The target was a type II toxin-antitoxin system HigB family toxin from Spirochaetota.

Target sequence: MLMNLMNEAKMLKETKRYSAVKKDLDVFRAKLKKCKATCFQEFKEDFPSADQVGNKTIAVCIDIRGNNYRLIIENFYALQRTYFVKFMNHKDYDRKYRS

Starting minibinder sequence: MRRRSRRAAKRALALVEKLRERPGLVTEELVEEVETHILGILVLPPEQAEEYAGYFRGRADEYADDGDAEDFRESAQVLIEDLRGIVEELR

Here is the predicted structure of the unmutated complex.
């Protein structure tokens, strides 16, 4: 019934070089373990900065460390799974996803 | 419906296993074929089948973007294990 981060090792590997956000990502991981969301609206209640991205209804962007970084994930609510997609600063995110 | 679903799951599994083994074979046509087989597993709730198909599409799209074959193989393995479970359950 709780959301499970299926590729946690990938997230840790790709964010390792950003030592300053380690604590923020640990908070994210702890909150996700308690998350019972069955849809985006419920997910946003637990993660208020969450926005849906692009054309994908499952792709979600979360602000990390205020607006400095974007955590991009995909939520599969029927499967109760979350997959890490990418972590980037907001400038790179705006260039890639805002048009 | 059960027999048809098992066949669809086996076809999806075989394709995903092939692509995991050789990620360089991934093409839009093969991704669409995997999606078609997964969506043909009619015993699954529709939203669950759609999530499995979307998961594979997402991993294939990421691989096309970044060329990270290791990440693709690990991600495909997750789906392979789910599909194997479905095939066994439908025996």
């Amino acid at each position: 019934m709780l959301m499970n981060l299926m590729n946690e090792a990938k997230m840790l590997k790709e964010t390792k070089r950003y030592s300053a956000v380690k604590k923020d990502l640990d908070v994210f991981r702890a909150k996700l373990k308690k998350c019972k969301a069955t849809c985006f609206q419920e997910f946003k209640e637990d993660f208020p900065s969450a926005d849906q991205v692009g054309n994908k209804t499952i792709a979600v962007c979360i602000d990390i460390r205020g607006n400095n970084y974007r955590l991009i994930i995909e939520n599969f609510y029927a499967l109760q799974r979350t997959y890490f997609v990418k972590f980037m600063n907001h400038k790179d995110y705006d260039r890639k996803y805002r048009s | 419906m059960r027999r048809r679903s098992r066949r669809a799951a086996k076809r999806a599994l075989a394709l995903v296993e092939k692509l995991r083994e050789r990620p360089g074979l991934v093409t839009e046509e093969l991704v669409e074929e995997v999606e078609t087989h997964i969506l043909g597993i009619l015993v699954l709730p529709p939203e669950q089948a759609e999530e499995y198909a979307g998961y594979f599409r997402g991993r294939a799209d990421e691989y096309a973007d970044d060329g990270d074959a290791e990440d693709f193989r690990e991600s495909a393995q997750v789906l392979i294990e789910d599909l194997r479970g479905i095939v066994e359950e439908l025996r």

All structures described here were predicted, and every binding outcome was computed from them rather than measured.

## Candidate 1: E62D

The swap E62D, in binder helix 3, was expected to leave affinity essentially unchanged from the starting design, which remained the template, or best design so far. Glu62 had formed a salt bridge with target Lys10. Aspartate, with the same charge but one methylene less, made no lasting contact, suggesting that this bridge was dispensable.

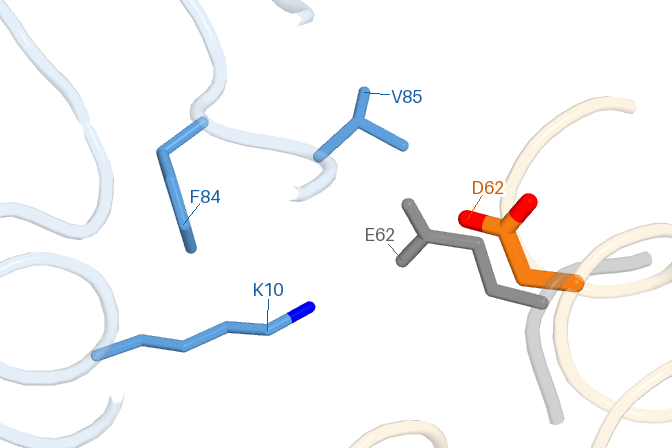
E62D with target Lys10, Phe84 and Val85, showing the old side chain in gray, the new one in orange and target residues in blue. These views use one predicted model apiece and draw its polar contacts as dashes; a bond that most other predictions lack is treated as absent in the text.

## Candidate 2: E51K and D61E

Together, E51K and D61E were expected to reduce affinity sharply. Binder Glu51, in helix 3, had rested against target Phe76, Ala78 and Leu79 while hydrogen bonding to the backbone of Tyr77, Ala78 and Leu79. Binder Asp61 had no stable partner. The candidate could not be placed reliably on the target. Lysine cannot accept hydrogen bonds from backbone amides, making E51K the likelier cause, although it was not tested alone.

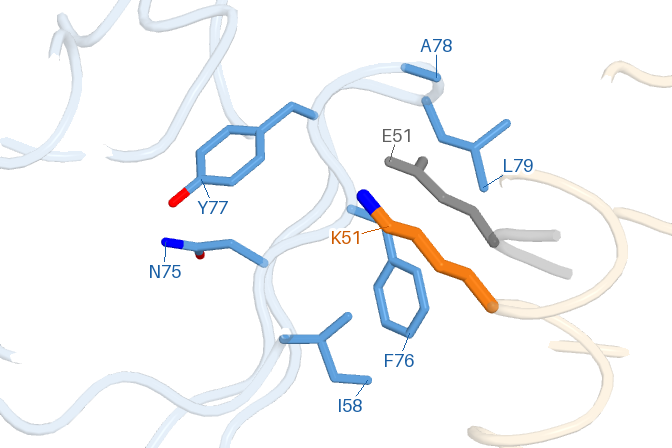
E51K with target Phe76, Tyr77, Ala78 and Leu79.

## Candidate 3: V78A

V78A, in helix 4, was predicted to reduce affinity. Valine had only grazed target Met6, Arg81 and Tyr83, whereas alanine settled against Tyr83 as the binder shifted. Binder Asp71 came near the like-charged target Glu14, and binder Glu62 lost its bridge to Lys10. Since losing that bridge had been tolerated before, the shift and the repulsion seemed the more plausible costs.

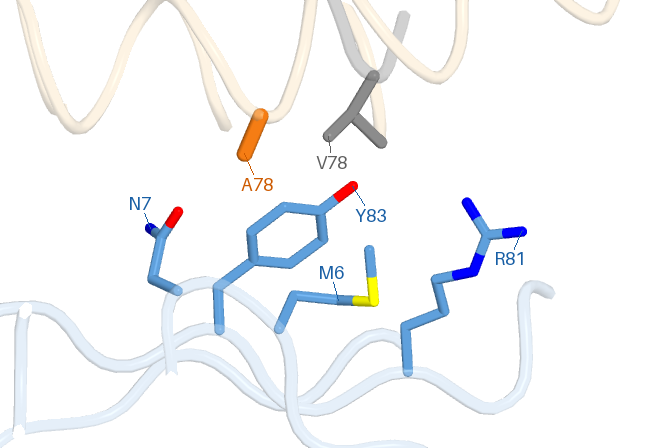
V78A with target Met6, Asn7, Arg81 and Tyr83.

## Candidate 4: E51D and Y55R

A large reduction in affinity was expected from E51D with Y55R. No dependable bound arrangement emerged. Aspartate may have fallen short of the target backbone reached by Glu51, while arginine put a charge where binder Tyr55 had lain against the rings of target Phe76 and Tyr83. Either swap could have been responsible.

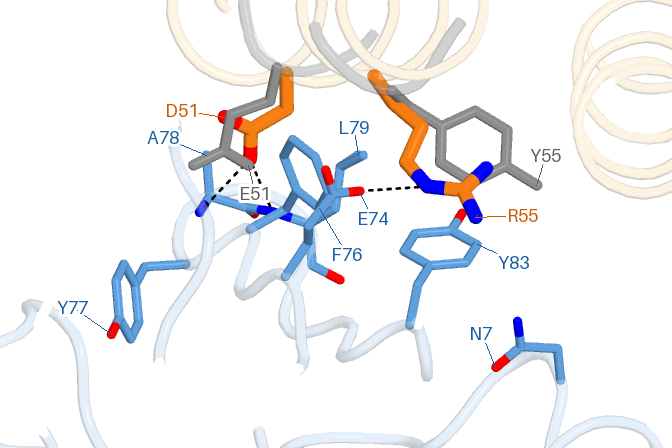
E51D and Y55R with target Phe76, Tyr77, Ala78, Leu79 and Tyr83.

## Candidate 5: R59A

On its own, R59A was expected to reduce affinity greatly. Arg59, in binder helix 3, had formed a salt bridge with Glu74 on a target strand, and with alanine there the binder's placement became uncertain. This charge pair therefore appeared to be an anchor, unlike the one made by Glu62.

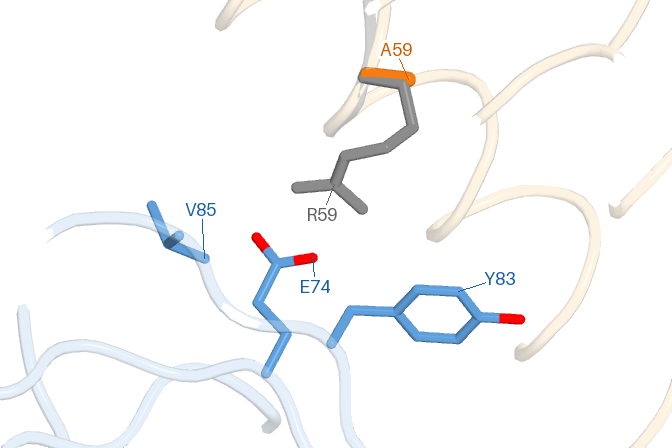
R59A overlaid on the template's pose, with target Glu74, Tyr83 and Val85.

## Candidate 6: G58R and D71Y

Combining G58R with D71Y was predicted to reduce affinity severely. Binder Gly58 had brushed target Lys56, and Asp71, in helix 4, had both packed and paired its charge with target Lys10. Added bulk at either site, or loss of the acid, might have been at fault, but the modelled complex was too uncertain to tell.

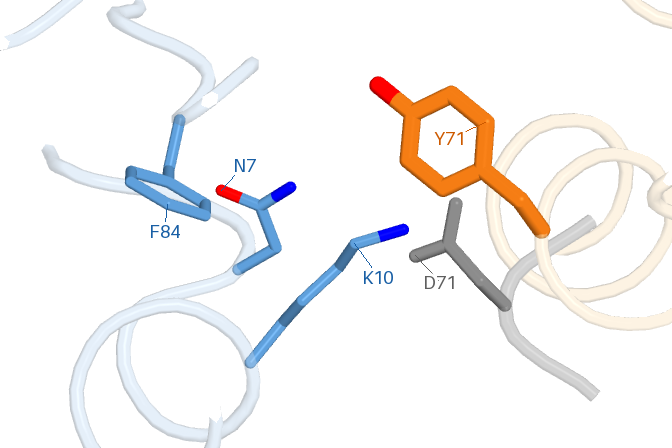
D71Y with target Asn7, Lys10 and Phe84.

## Candidate 7: D71K and D82W

The pair D71K and D82W was expected to reduce affinity steeply. It removed two helix 4 acids that had bridged to target Lys10 and Arg81, respectively, and no credible binding mode remained. Lysine could have repelled Lys10, and tryptophan offered Arg81 no countercharge, though their effects were not separated.

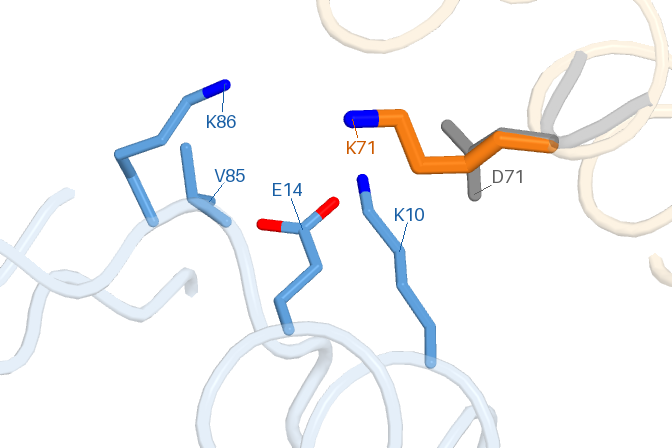
D71K overlaid on the template's pose, with target Lys10, Glu14, Val85 and Lys86.

## Candidate 8: R59A and D82S

With R59A and D82S, predicted affinity was much reduced. The binder lost its charged partners for target Glu74 and Arg81 and had no well-defined position. Because R59A alone had been so damaging, this candidate revealed little about binder Asp82.

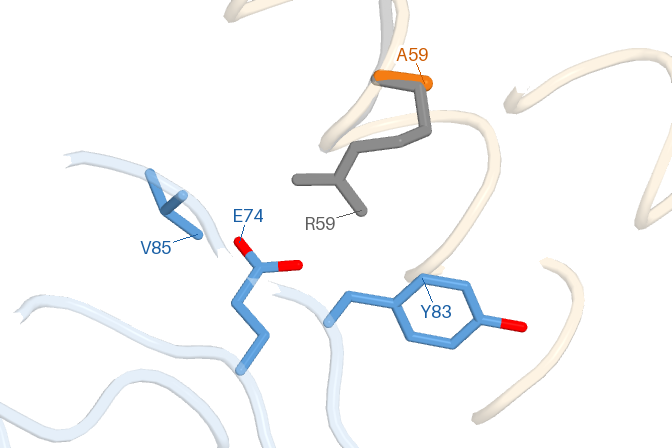
R59A superimposed on the template's pose, beside target Glu74, Tyr83 and Val85.

## Candidate 9: E51R

The single swap E51R was expected to reduce affinity drastically. The binder could no longer be positioned with confidence, and here position 51 alone was responsible. Arginine's long side chain donates hydrogen bonds, so it probably could not replace glutamate as an acceptor for the backbone of target Tyr77 to Leu79.

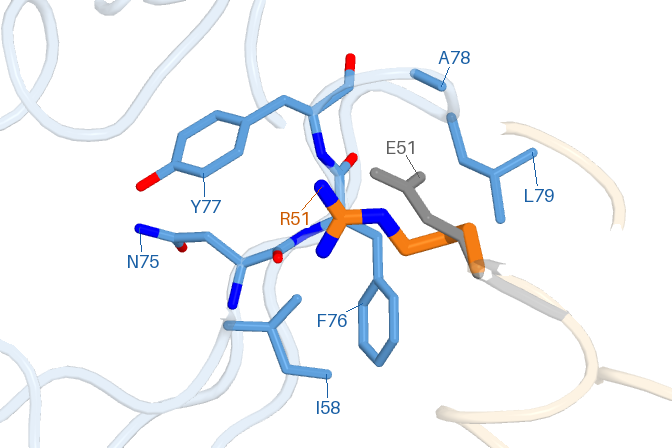
E51R overlaid on the template's pose, with target Phe76, Tyr77, Ala78 and Leu79.

## Candidate 10: G58K

G58K was expected to reduce affinity. Where glycine had lightly touched target Lys56, lysine lay against target Glu74 and formed a salt bridge, while binder Glu62 lost its bridge to Lys10. These contacts did not readily explain the decline. The lysine may have competed with binder Arg59 for the same acid.

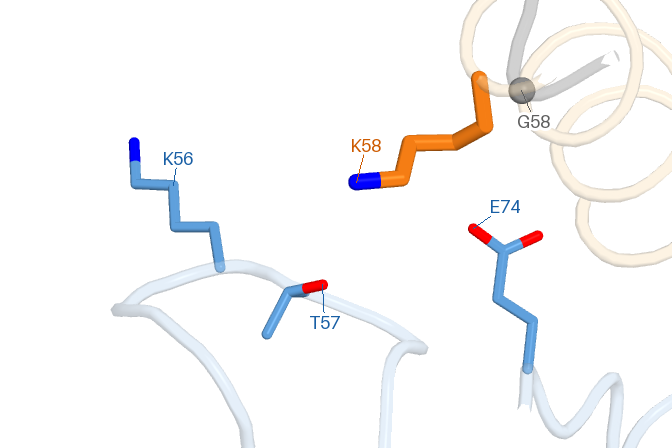
G58K with target Lys56, Thr57 and Glu74.

## Candidate 11: E70K and D71E

No appreciable change in affinity was expected from E70K with D71E, and the starting design stayed the template. Binder position 70 had no persistent contact with either charge. Glu71 still leaned on target Lys10 but lacked the salt bridge made by Asp71, suggesting that this bridge was not essential.

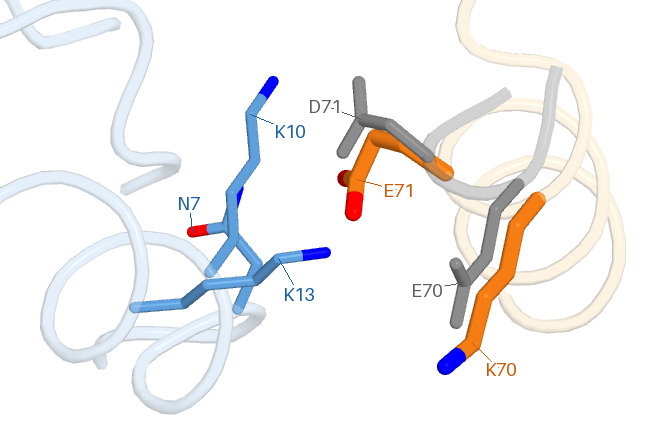
D71E and E70K with target Asn7, Lys10 and Lys13.

## Candidate 12: D66E

D66E, in helix 3, was expected to enhance affinity greatly, and this candidate became the template. Asp66 had made no sustained contact, whereas Glu66 formed a salt bridge with target Lys86. The extra methylene apparently carried the same negative charge within reach of a new partner.

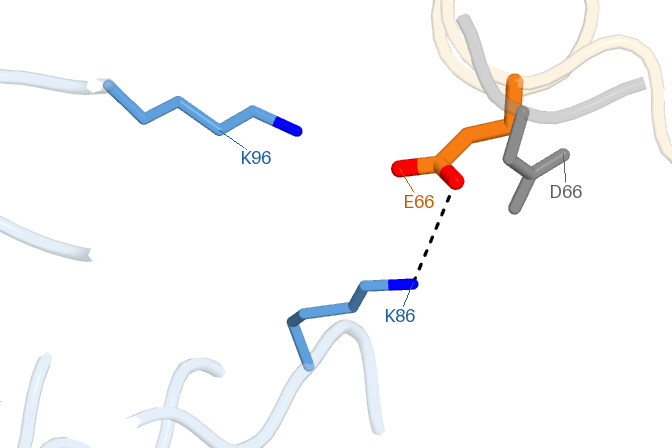
D66E with target Lys86 and Lys96.

## Candidate 13: E47K, E51S and G54D

Relative to the new template, E47K, E51S and G54D were together expected to reduce affinity substantially. Binder Ser51 kept only the contact with target Leu79, losing all of glutamate's backbone hydrogen bonds. Position 47 still just skimmed target Ala78, and Asp54 added a faint contact with target Ile58 to glycine's with Phe76. Binder Gln48 also parted from Ala78 and Leu79, and binder Tyr55 from target Met6. Serine's short reach was a plausible cause, but was not isolated.

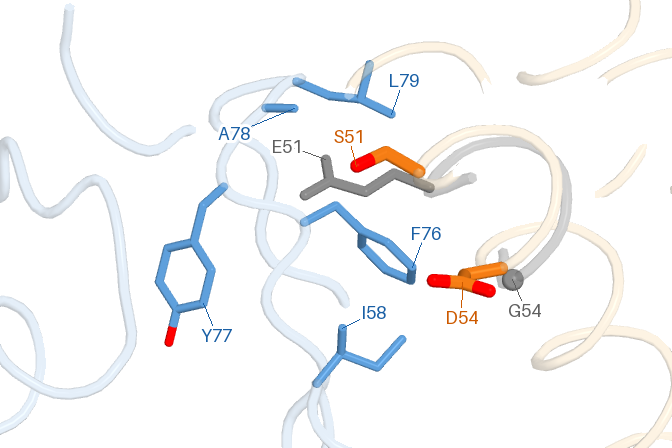
E51S and G54D with target Ile58, Phe76, Tyr77, Ala78 and Leu79.

## Candidate 14: E51N and V78F

E51N and V78F were jointly predicted to enhance affinity, and both joined Glu66 in the template. Binder Asn51 no longer packed against target Tyr77 but retained the other packing and all the backbone hydrogen bonds, implying that a neutral acceptor could serve here. Binder Phe78 lay against target Met6 and Asn7, where valine had scarcely reached Met6 and Arg81. Binder Ser75 also exchanged its hydrogen bond to target Tyr83 for packing. The ring may have filled spare space, consistent with the loss on shrinking to alanine, but neither swap could be credited alone.

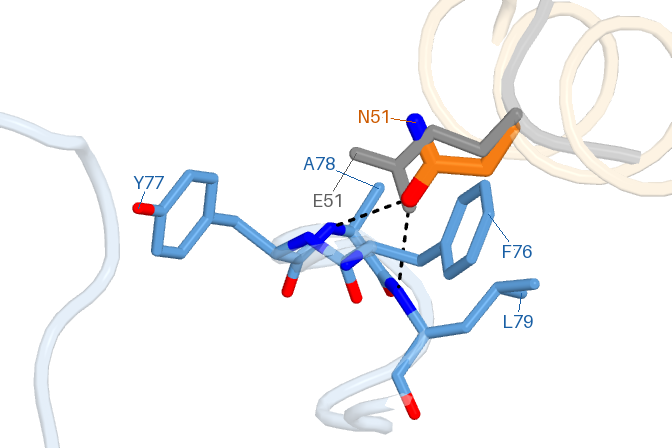
E51N with target Phe76, Tyr77, Ala78 and Leu79.

## Candidate 15: Y55I, E66D and R91S

Enhanced affinity was expected from Y55I, E66D and R91S, and all were carried into the template. Binder Ile55 gave up target Met6 but stayed against Phe76 and Tyr83, so an aliphatic side chain seemed sufficient. Binder position 91 made no steady contact before or after.

The restored Asp66 left target Lys86 and paired with Lys10, close to the like-charged Glu14. Binder Glu62 and Asp65 took over Lys86, with Glu62 also resting on target Val85. Meanwhile, binder Glu62 and Asp71 lost their bridges to Lys10, and Gln48 its contact with target Ala78. Undoing D66E may thus have been tolerable because other acids kept Lys86 engaged, although the source of the gain was unresolved.

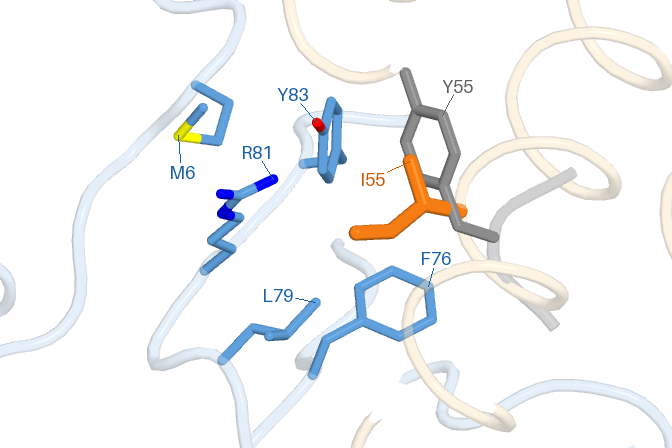
Y55I with target Met6, Phe76 and Tyr83.

## Candidate 16: Y52H and D65L

Introducing Y52H and D65L was expected to reduce affinity heavily. Binder His52 lay against target Leu79 as tyrosine had, but Leu65 lost the bridge to target Lys86. Binder Asn51 also lost its hydrogen bond to Tyr77 and its packing with Ala78, and binder Glu62 left Val85. Renewed contacts of binder Gln48 and Asp71 with target Ala78 and Lys10, respectively, did not compensate. Both ends of helix 3 appeared disturbed, and either swap could have contributed.

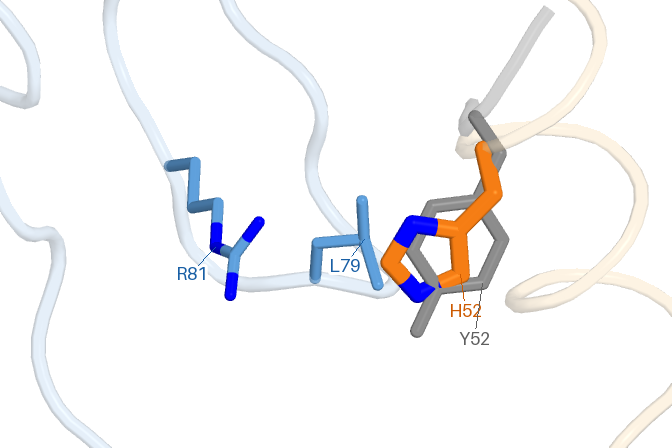
Y52H with target Leu79 and Arg81.

## Candidate 17: N51R and D65E

For N51R with D65E, the prediction was a large reduction in affinity. No trustworthy complex was obtained. Glu65 preserved the charge that had paired with target Lys86, whereas Arg51 removed the acceptor facing the target backbone. The earlier E51R result pointed to arginine as the probable cause, without clearing D65E.

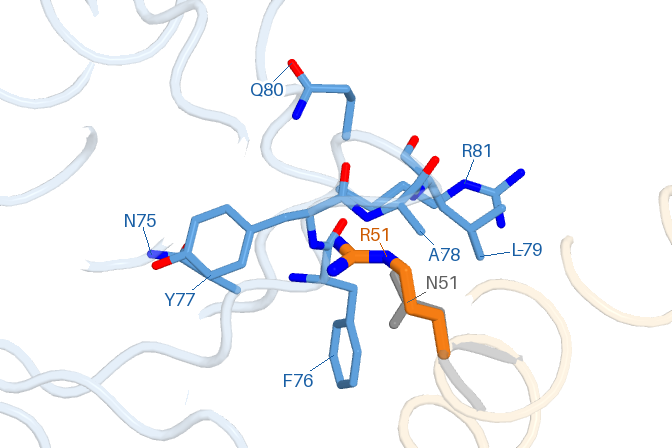
N51R overlaid on the template's pose, with target Phe76, Tyr77, Ala78 and Leu79.

## Final design and target preferences

Candidate 15 was the best overall, with predicted affinity far above that of the starting design. It carried E51N, Y55I, V78F and R91S, position 66 having returned to aspartate.

Final sequence: MRRRSRRAAKRALALVEKLRERPGLVTEELVEEVETHILGILVLPPEQAENYAGIFRGRADEYADDGDAEDFRESAQFLIEDLRGIVEELS

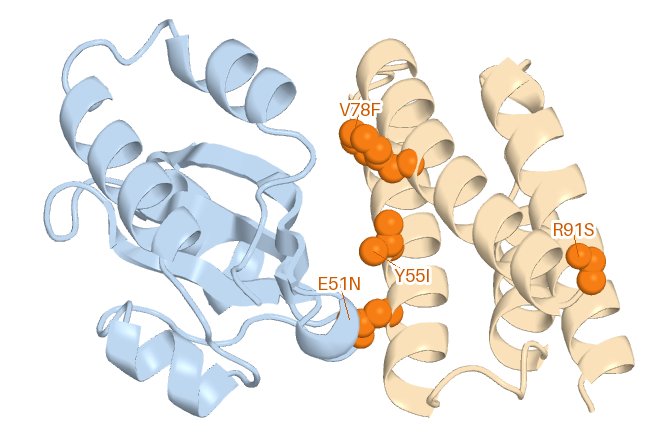
The final complex, with the target in pale blue, the binder in pale orange and side chains that differ from the start as orange spheres.

The predictions favored a hydrogen bond acceptor at binder position 51, asparagine or glutamate, directed at the backbone of target Tyr77 to Leu79. Around it they favored close packing: binder Gln48 and Tyr52 against target Leu79, isoleucine or tyrosine at 55 against target Phe76 and Tyr83, and probably a large hydrophobic residue at 78 against target Met6.

Complementary charges completed the modelled interface. Binder Arg59 paired with target Glu74 and lay against Tyr83, while binder Asp82 paired with target Arg81. Engaging target Lys86 accompanied the clearest gain from a single swap, and acids at binder 66, or at 62 and 65, could do so. In the final design, binder Asp66 and Asp68 bridged to target Lys10, Asp68 also reached Lys13, and Asp71 rested against Lys10.

The predictions disfavored basic residues at binder positions 51 and 58, and alanine at 59 or 78. Less certainly, because the swaps came in combination, they argued against serine or aspartate at 51, arginine at 55, and removing the acids at 65, 71 or 82.